Designing a minibinder against a GYD domain

The surface we are looking at is the edge of a beta sheet, together with the loop that follows the edge strand and a helical stretch alongside it. It belongs to a protein of the GYD domain superfamily, and our binder is a 63-residue miniprotein that lays a short strand against that edge and covers the neighboring side chains with its helices. Every structure here, and every gain, loss or tie in binding, is computed rather than measured.

Here is the target sequence: MPYYVILSTLTDEGRETLKEKPERILEVNKEIEKMGVKIIQQYAVLGPYDFVNIVEAPDNITVMKMSVQLGSRGTVQLMTMPAIEVEELIKNLKQ

And here is the starting binder: QNPFALAARDGSAAAFREILRRFMRAYLAARRAGEEERYGLDVPNVRRKVRFIREVLPDENFQ

In silico complex, binder last:
């Protein structure tokens, strides 16, 4: 199953939501998983982004649907990169 | 060790607030050392996050 790296930034609306209800992060995680995107690792980070997620999803369309649904809420913006494990890259270069 | 990246594991409000405390302390330490640019902290998103942390944790002493 393909991996993706997702970098996210909270909007002003997203920050206000978390100020009032911090547990909303976990609720959104459950919603993401119901969309068919499995969260493998998740980090809260300090920098140009607020969260880093490593996820599995069956295809690009599944990830794009998730991104549209989350982005349409106005609380978060996502930047998504398809990813492969470095060992898999090495294996394919040796062919 | 990278103090600027923390795992979000259990989602409790207490765990989340502890992450915010650690971010603020790391930011202030970098600021005292003049190293914001070295760690990628001299950006608008970090300024917004620092303000957010002060609103969520208004009575915290970060020194």
């Amino acid at each position: 199953m393909p991996y993706y790296v997702i970098l996210s930034t909270l909007t002003d609306e997203g920050r206000e939501t978390l100020k009032e209800k911090p547990e909303r992060i976990l609720e959104v995680n459950k919603e993401i998983e119901k969309m068919g995107v499995k969260i493998i690792q998740q980090y809260a980070v300090l920098g140009p982004y607020d969260f880093v997620n490593i996820v599995e999803a069956p295809d690009n369309i599944t990830v794009m649907k998730m991104s549209v649904q989350l982005g349409s809420r106005g609380t978060v913006q996502l930047m998504t990169m398809p990813a492969i494990e470095v060992e898999e890259l090495i294996k394919n270069l040796k062919q | 060790q990278n103090p600027f990246a923390l795992a979000a594991r259990d989602g409790s409000a207490a765990a989340f607030r502890e992450i915010l405390r650690r971010f603020m302390r790391a930011y202030l330490a970098a600021r005292r050392a003049g190293e914001e640019e070295r760690y990628g902290l001299d950006v608008p998103n970090v300024r917004r996050k620092v303000r957010f942390i002060r609103e969520v944790l208004p009575d915290e002493n970060f020194q």

In the starting model, binder residues F4, L6 and A8 make backbone hydrogen bonds with target L46, A44 and Q42, respectively. The binder's first helix rests F23 on the same stretch, while its third helix runs past the target loop from L46 to D50 and on to target R15 and K19. We compare each variant with the parent sequence, meaning the best design up to that point, and a variant replaces it only by doing better.

We begin by evaluating K49->Q. This binder is predicted to bind more weakly than the parent sequence. Binder K49, on the third helix, forms a salt bridge with target D50, donates a hydrogen bond to the backbone of target V45 and leans against target L46. Glutamine has no charge, and the lost salt bridge may matter in this particular sequence, but the variant cannot be placed reliably on the target, so its contacts are unknown. We keep the starting sequence.

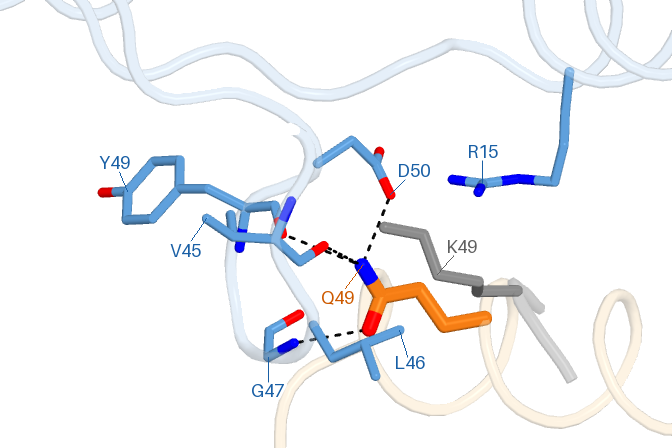
K49->Q is shown with the old side chain in gray, the new one in orange, and target R15, V45, L46, G47, Y49 and D50 in blue. These views use one predicted model apiece and draw its polar contacts as dashes; the text counts only contacts that most of the models share.

The F23->M variant should bind the target about as well as the parent sequence does. From the first helix, phenylalanine covers target A44, V45 and L46, and methionine covers the same residues. A flexible nonpolar chain can apparently stand in for the aromatic ring on this greasy patch. With nothing gained, F23 stays.

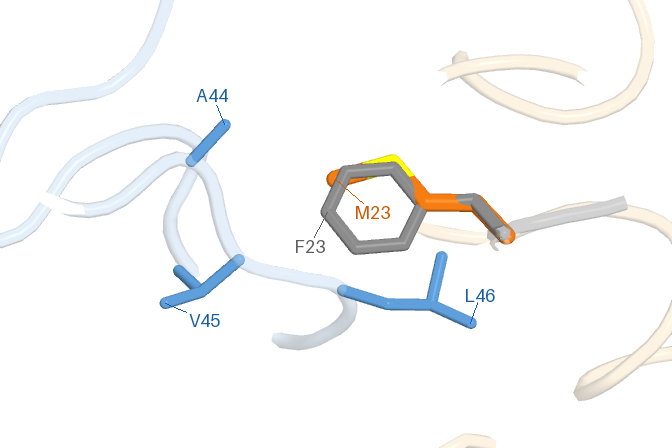
F23->M is shown beside target A44, V45 and L46.

Computationally, the binder carrying A5->V/A7->P/A8->I binds far more favorably than the parent sequence. On the binder's strand, A5 only grazes target A44 and V45, whereas valine sits against target Y43 and V45. Proline at position 7 keeps the contact that alanine makes with target Y43. In the loop just beyond, isoleucine at position 8 retains the backbone hydrogen bond to target Q42 and adds side-chain packing against Q42, Y43, A44 and F51. Binder I19 also comes to rest on target A44.

A reasonable reading is that larger nonpolar side chains bury surface that alanine leaves open around the paired strands. The three substitutions arrive together, though, so we cannot divide the credit. All three enter the parent sequence.

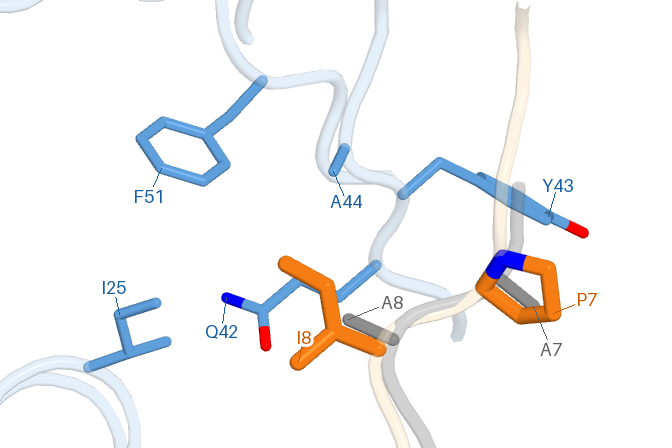
A8->I and A7->P are shown with target I25, Q42, Y43, A44 and F51.

Looking at I8->Q, the predicted effect on binding is strongly unfavorable. Isoleucine in this binder loop nestles against target Q42, Y43, A44 and F51, and with glutamine the model finds no convincing way to seat the binder. A likely reason is that an amide gives up its hydrogen bonds to water when it is buried, and this largely nonpolar spot offers little in return. I8 stays.

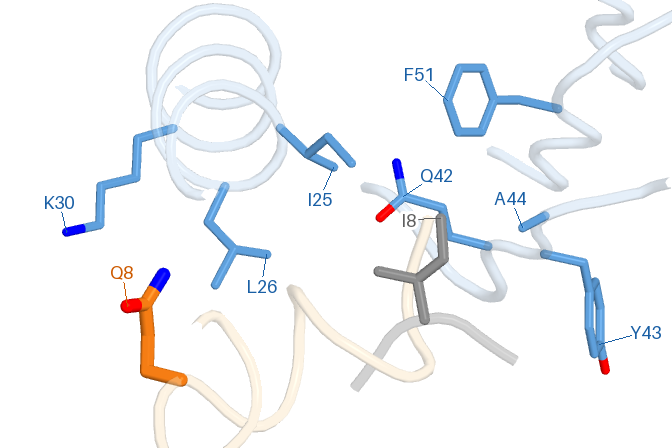
The I8->Q variant is laid onto the parent's pose, near target I25, L26, Q42, Y43, A44 and F51.

Now we evaluate V56->I. This binder is expected to bind about as strongly as the parent sequence. Valine, on the third helix, touches target K19, and isoleucine does the same. The extra carbon finds no new partner, and we keep valine.

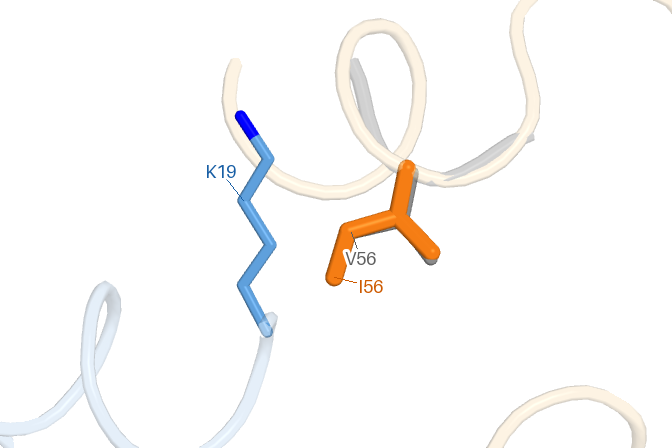
V56->I is shown next to target K19.

The F23->Y variant is predicted to bind the target far less avidly than the parent sequence. The only addition is a hydroxyl on the ring that covers target A44, V45 and L46, yet no dependable binding arrangement emerges. Recall that methionine is tolerated here. We can infer that the site accepts different nonpolar shapes, but lacks either the room or the hydrogen-bonding partner for a hydroxyl at the tip of a rigid ring. Phenylalanine remains.

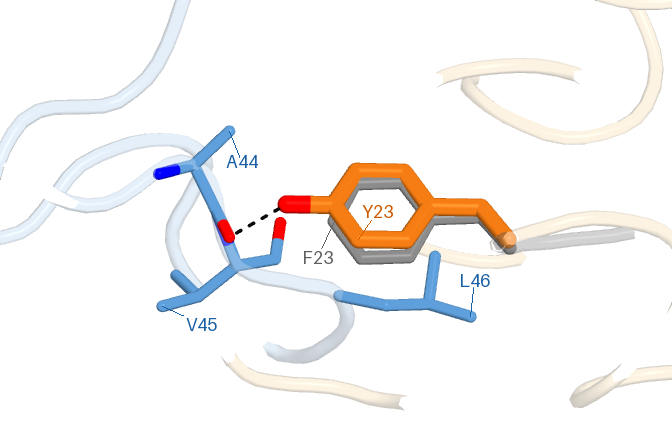
F23->Y is shown with target A44, V45 and L46.

In the calculations, the binder carrying I19->V binds less favorably than the parent sequence. Isoleucine reaches from the first helix to pack against target A44, while valine, one carbon shorter, hardly reaches it. The substitution probably leaves a small gap beside the paired strands, so we hold on to I19.

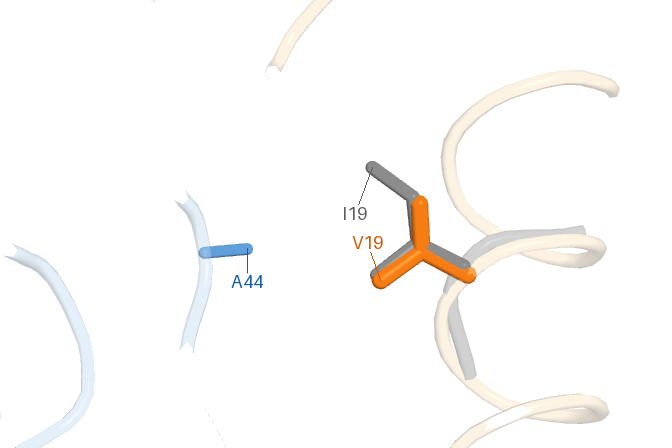
I19->V is shown opposite target A44.

Turning to G11->M, the computed verdict on binding is favorable. This glycine, in a binder loop, makes a backbone hydrogen bond with target E23 and has no side chain to offer. Methionine preserves that bond and stretches across P22, E23, I25 and L26 in the target's helical region. Binder I19 loses its packing on target A44, but the newly covered, mostly nonpolar surface seems to outweigh that loss. M11 joins the parent sequence.

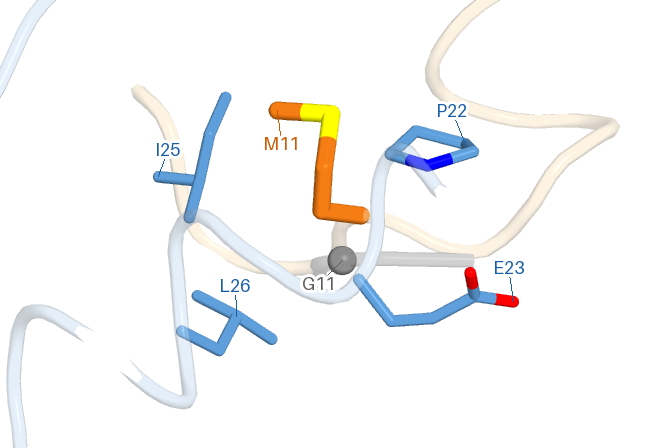
G11->M is shown among target P22, E23, I25 and L26.

We evaluate V56->I again, now with M11 in place. This binder is predicted to bind about as strongly as the parent sequence. Either side chain lies against target K19, and elsewhere binder K49 loses some close contact with target D50. In both backgrounds, then, the slightly larger residue appears to add nothing, and V56 stays.

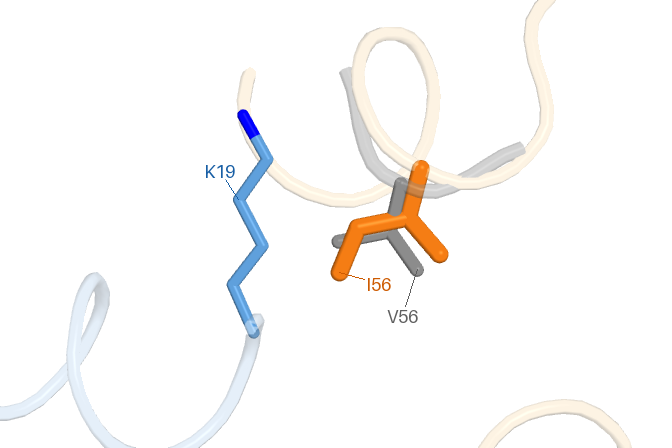
V56->I is shown with target K19 in the binder that carries M11.

The L6->M variant should bind the target much as the parent sequence does. Position 6 lies in the binder's strand and pairs with target A44 through a backbone hydrogen bond, which methionine also makes. That main-chain role plausibly explains why a swap between similar side chains goes unnoticed. We retain leucine.

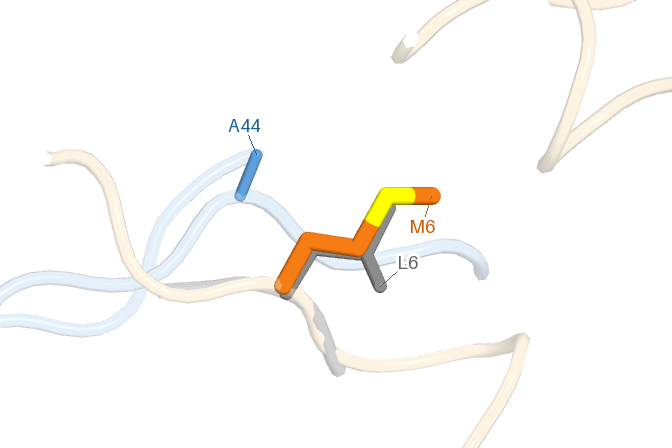
L6->M is shown across from target A44.

Computationally, the binder carrying N45->I binds less favorably than the parent sequence. This asparagine, on the third helix, hydrogen bonds to the backbone of target G47 and to target D50 while resting on target P48. Isoleucine keeps only the P48 contact.

The neighbors adjust as well. Binder K49 trades its hydrogen bond to the backbone of target V45 for bonds to the backbone of G47 and Y49, and binder E55 gains a salt bridge with target K19. Meanwhile binder V46 comes away from target L46, and binder R48 from target R15. The gains apparently do not repay the lost amide bonds and packing, and N45 stays.

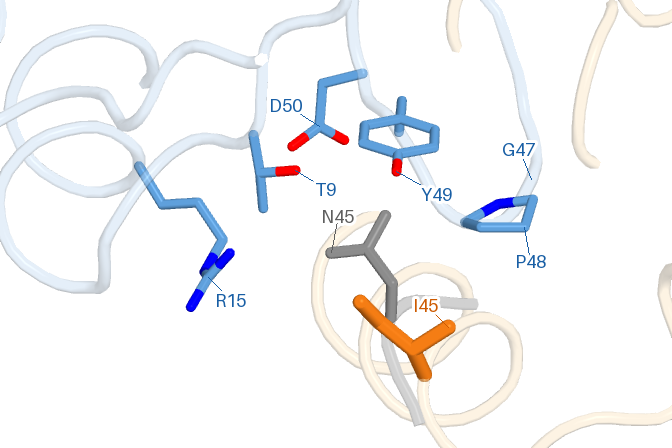
N45->I is shown with target T9, R15, G47, P48, Y49 and D50.

Looking at N45->W, the predicted verdict is strongly unfavorable. Tryptophan is much larger than asparagine and is unlikely to reproduce its hydrogen bonds to target G47 and D50. We have no trustworthy model of this complex, so crowding is only an inference. Taken with the isoleucine result, it suggests that the target loop prefers a compact polar partner here, and we keep asparagine.

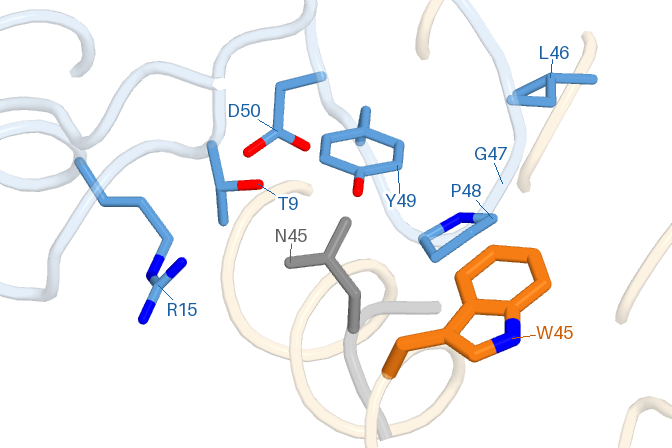
N45->W is shown beside target T9, R15 and the loop from L46 to D50.

Next we evaluate I8->Y. This binder is expected to bind far more weakly than the parent sequence. Where isoleucine fits against target Q42, Y43, A44 and F51, tyrosine leaves the binder's placement uncertain. Its long, rigid ring and polar tip may simply not fit. Since glutamine also fares badly, both shape and nonpolar character seem to count, and I8 is retained.

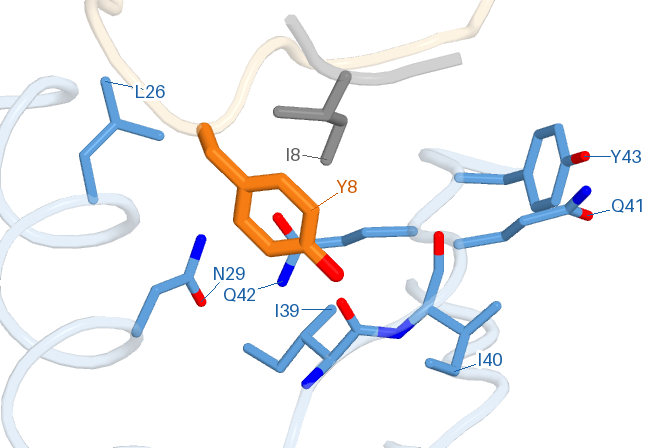
The I8->Y variant is laid onto the parent's pose, near target L26, N29 and I39 through Y43.

The I8->V/A13->G/F52->E variant is predicted to bind the target less avidly than the parent sequence. Valine at position 8 keeps the backbone bond to target Q42 and the packing on Q42, Y43 and A44, but falls short of F51. Position 13, in the first helix, only brushes the target, at P22 and E23 as alanine and at P22 as glycine. On the third helix, F52 lies along target R15 and K19, and glutamate exchanges that packing for a salt bridge with R15. Binder K49 also loses its packing against target D50.

An exposed salt bridge often repays less than the nonpolar contact it replaces, and glycine tends to loosen a helix, but any of the three substitutions could contribute. None is carried forward.

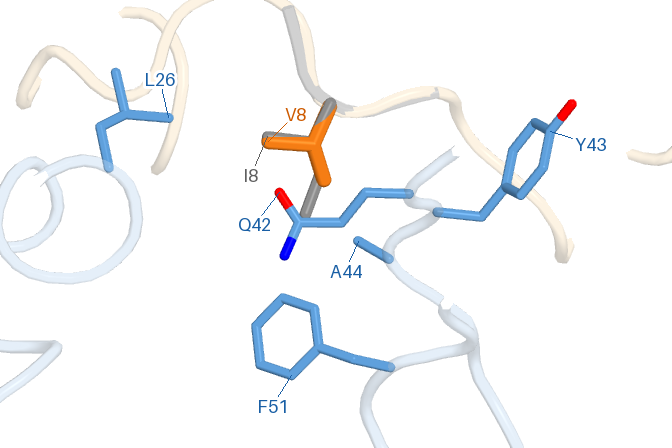
I8->V is shown with target L26, Q42, Y43, A44 and F51.

We return to K49->Q, and computationally the binder carrying it now binds more favorably than the parent sequence. Glutamine gives up lysine's salt bridge to target D50 but hydrogen bonds to that residue instead. It keeps the contact with target L46 and the bond to the backbone of V45, and it adds bonds to the backbone of target G47 and Y49. Nearby, binder V43 settles on target P48, while binder V46 lets go of target L46.

An amide can both donate and accept hydrogen bonds, which may suit this loop's exposed backbone. Yet the same substitution is unfavorable in the starting binder. Perhaps the substitutions at positions 5, 7, 8 and 11 hold the binder steadily enough for these directional bonds to pay off. Q49 enters the parent sequence.

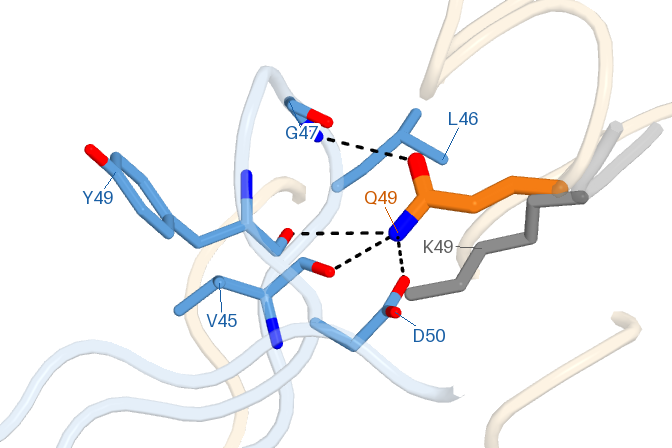
K49->Q is shown with target V45, L46, G47, Y49 and D50.

For I19->W, the modelled effect on binding is strongly unfavorable. In the current parent, I19 makes only glancing contact with target A44. Tryptophan packs against target L46 instead, and the whole binder shifts. Binder N45 picks up contacts with target T9, R15 and P48, but binder F4 loses both its backbone hydrogen bond and its packing with target L46, and binder V5 leaves target Y43. The bulky ring seems to pry open one end of the strand pairing. We keep isoleucine.

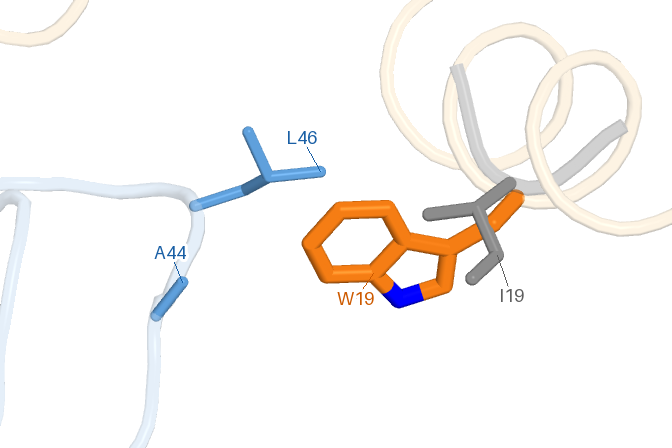
I19->W is shown with target A44 and L46, with the parent binder laid onto the variant's pose.

We evaluate A13->G on its own. This binder is predicted to bind about as strongly as the parent sequence. Alanine skims target P22, and glycine skims P22 and E23, so this position is peripheral either way. That hints that the loss with I8->V/A13->G/F52->E comes from position 8, position 52 or both, although the background has since changed. A13 stays.

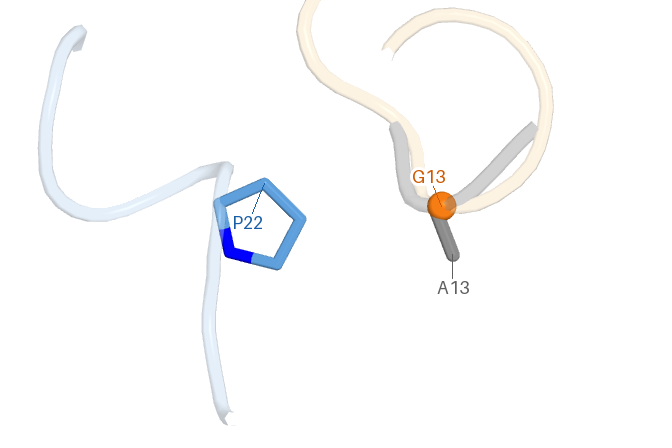
A13->G is shown next to target P22.

The best design of the series carries A5->V/A7->P/A8->I/G11->M/K49->Q. It is predicted to bind far better than the starting binder, and its interface is modelled with confidence.

Here is its sequence: QNPFVLPIRDMSAAAFREILRRFMRAYLAARRAGEEERYGLDVPNVRRQVRFIREVLPDENFQ

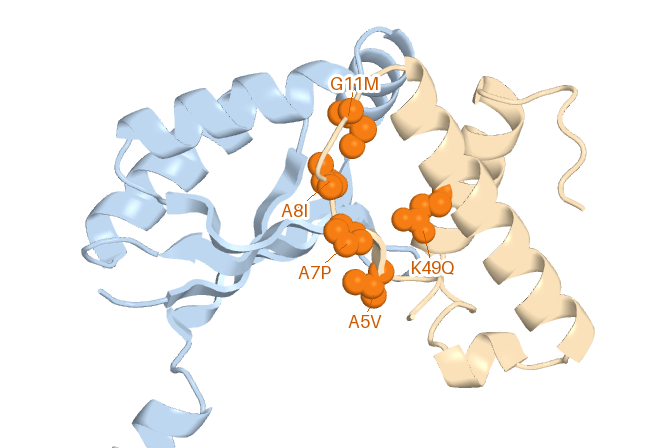
The whole final complex is shown with the target in pale blue, the binder in pale orange, and the side chains that differ from the start as orange spheres.

So what does this target want from a binder? The predictions favor backbone pairing from binder positions 4, 6 and 8 to target L46, A44 and Q42, surrounded by well-fitted nonpolar side chains. That means isoleucine at 8, reaching target F51, in company with valine at 5 and proline at 7. It also means methionine at 11 over the target's helical patch, isoleucine at 19, and phenylalanine or methionine at 23. Against the target loop they favor amides, with asparagine at 45 and, once the other packing is in place, glutamine at 49. Phenylalanine at 52 is worth keeping, though it is never tested alone, and binder positions 6, 13 and 56 tolerate the modest changes we have seen.

The predictions argue against polar or oversized side chains at 8, a hydroxyl on the ring at 23, trimming or greatly enlarging 19, and nonpolar or bulky replacements at 45. And as position 49 shows, a substitution's predicted value can depend on the rest of the interface.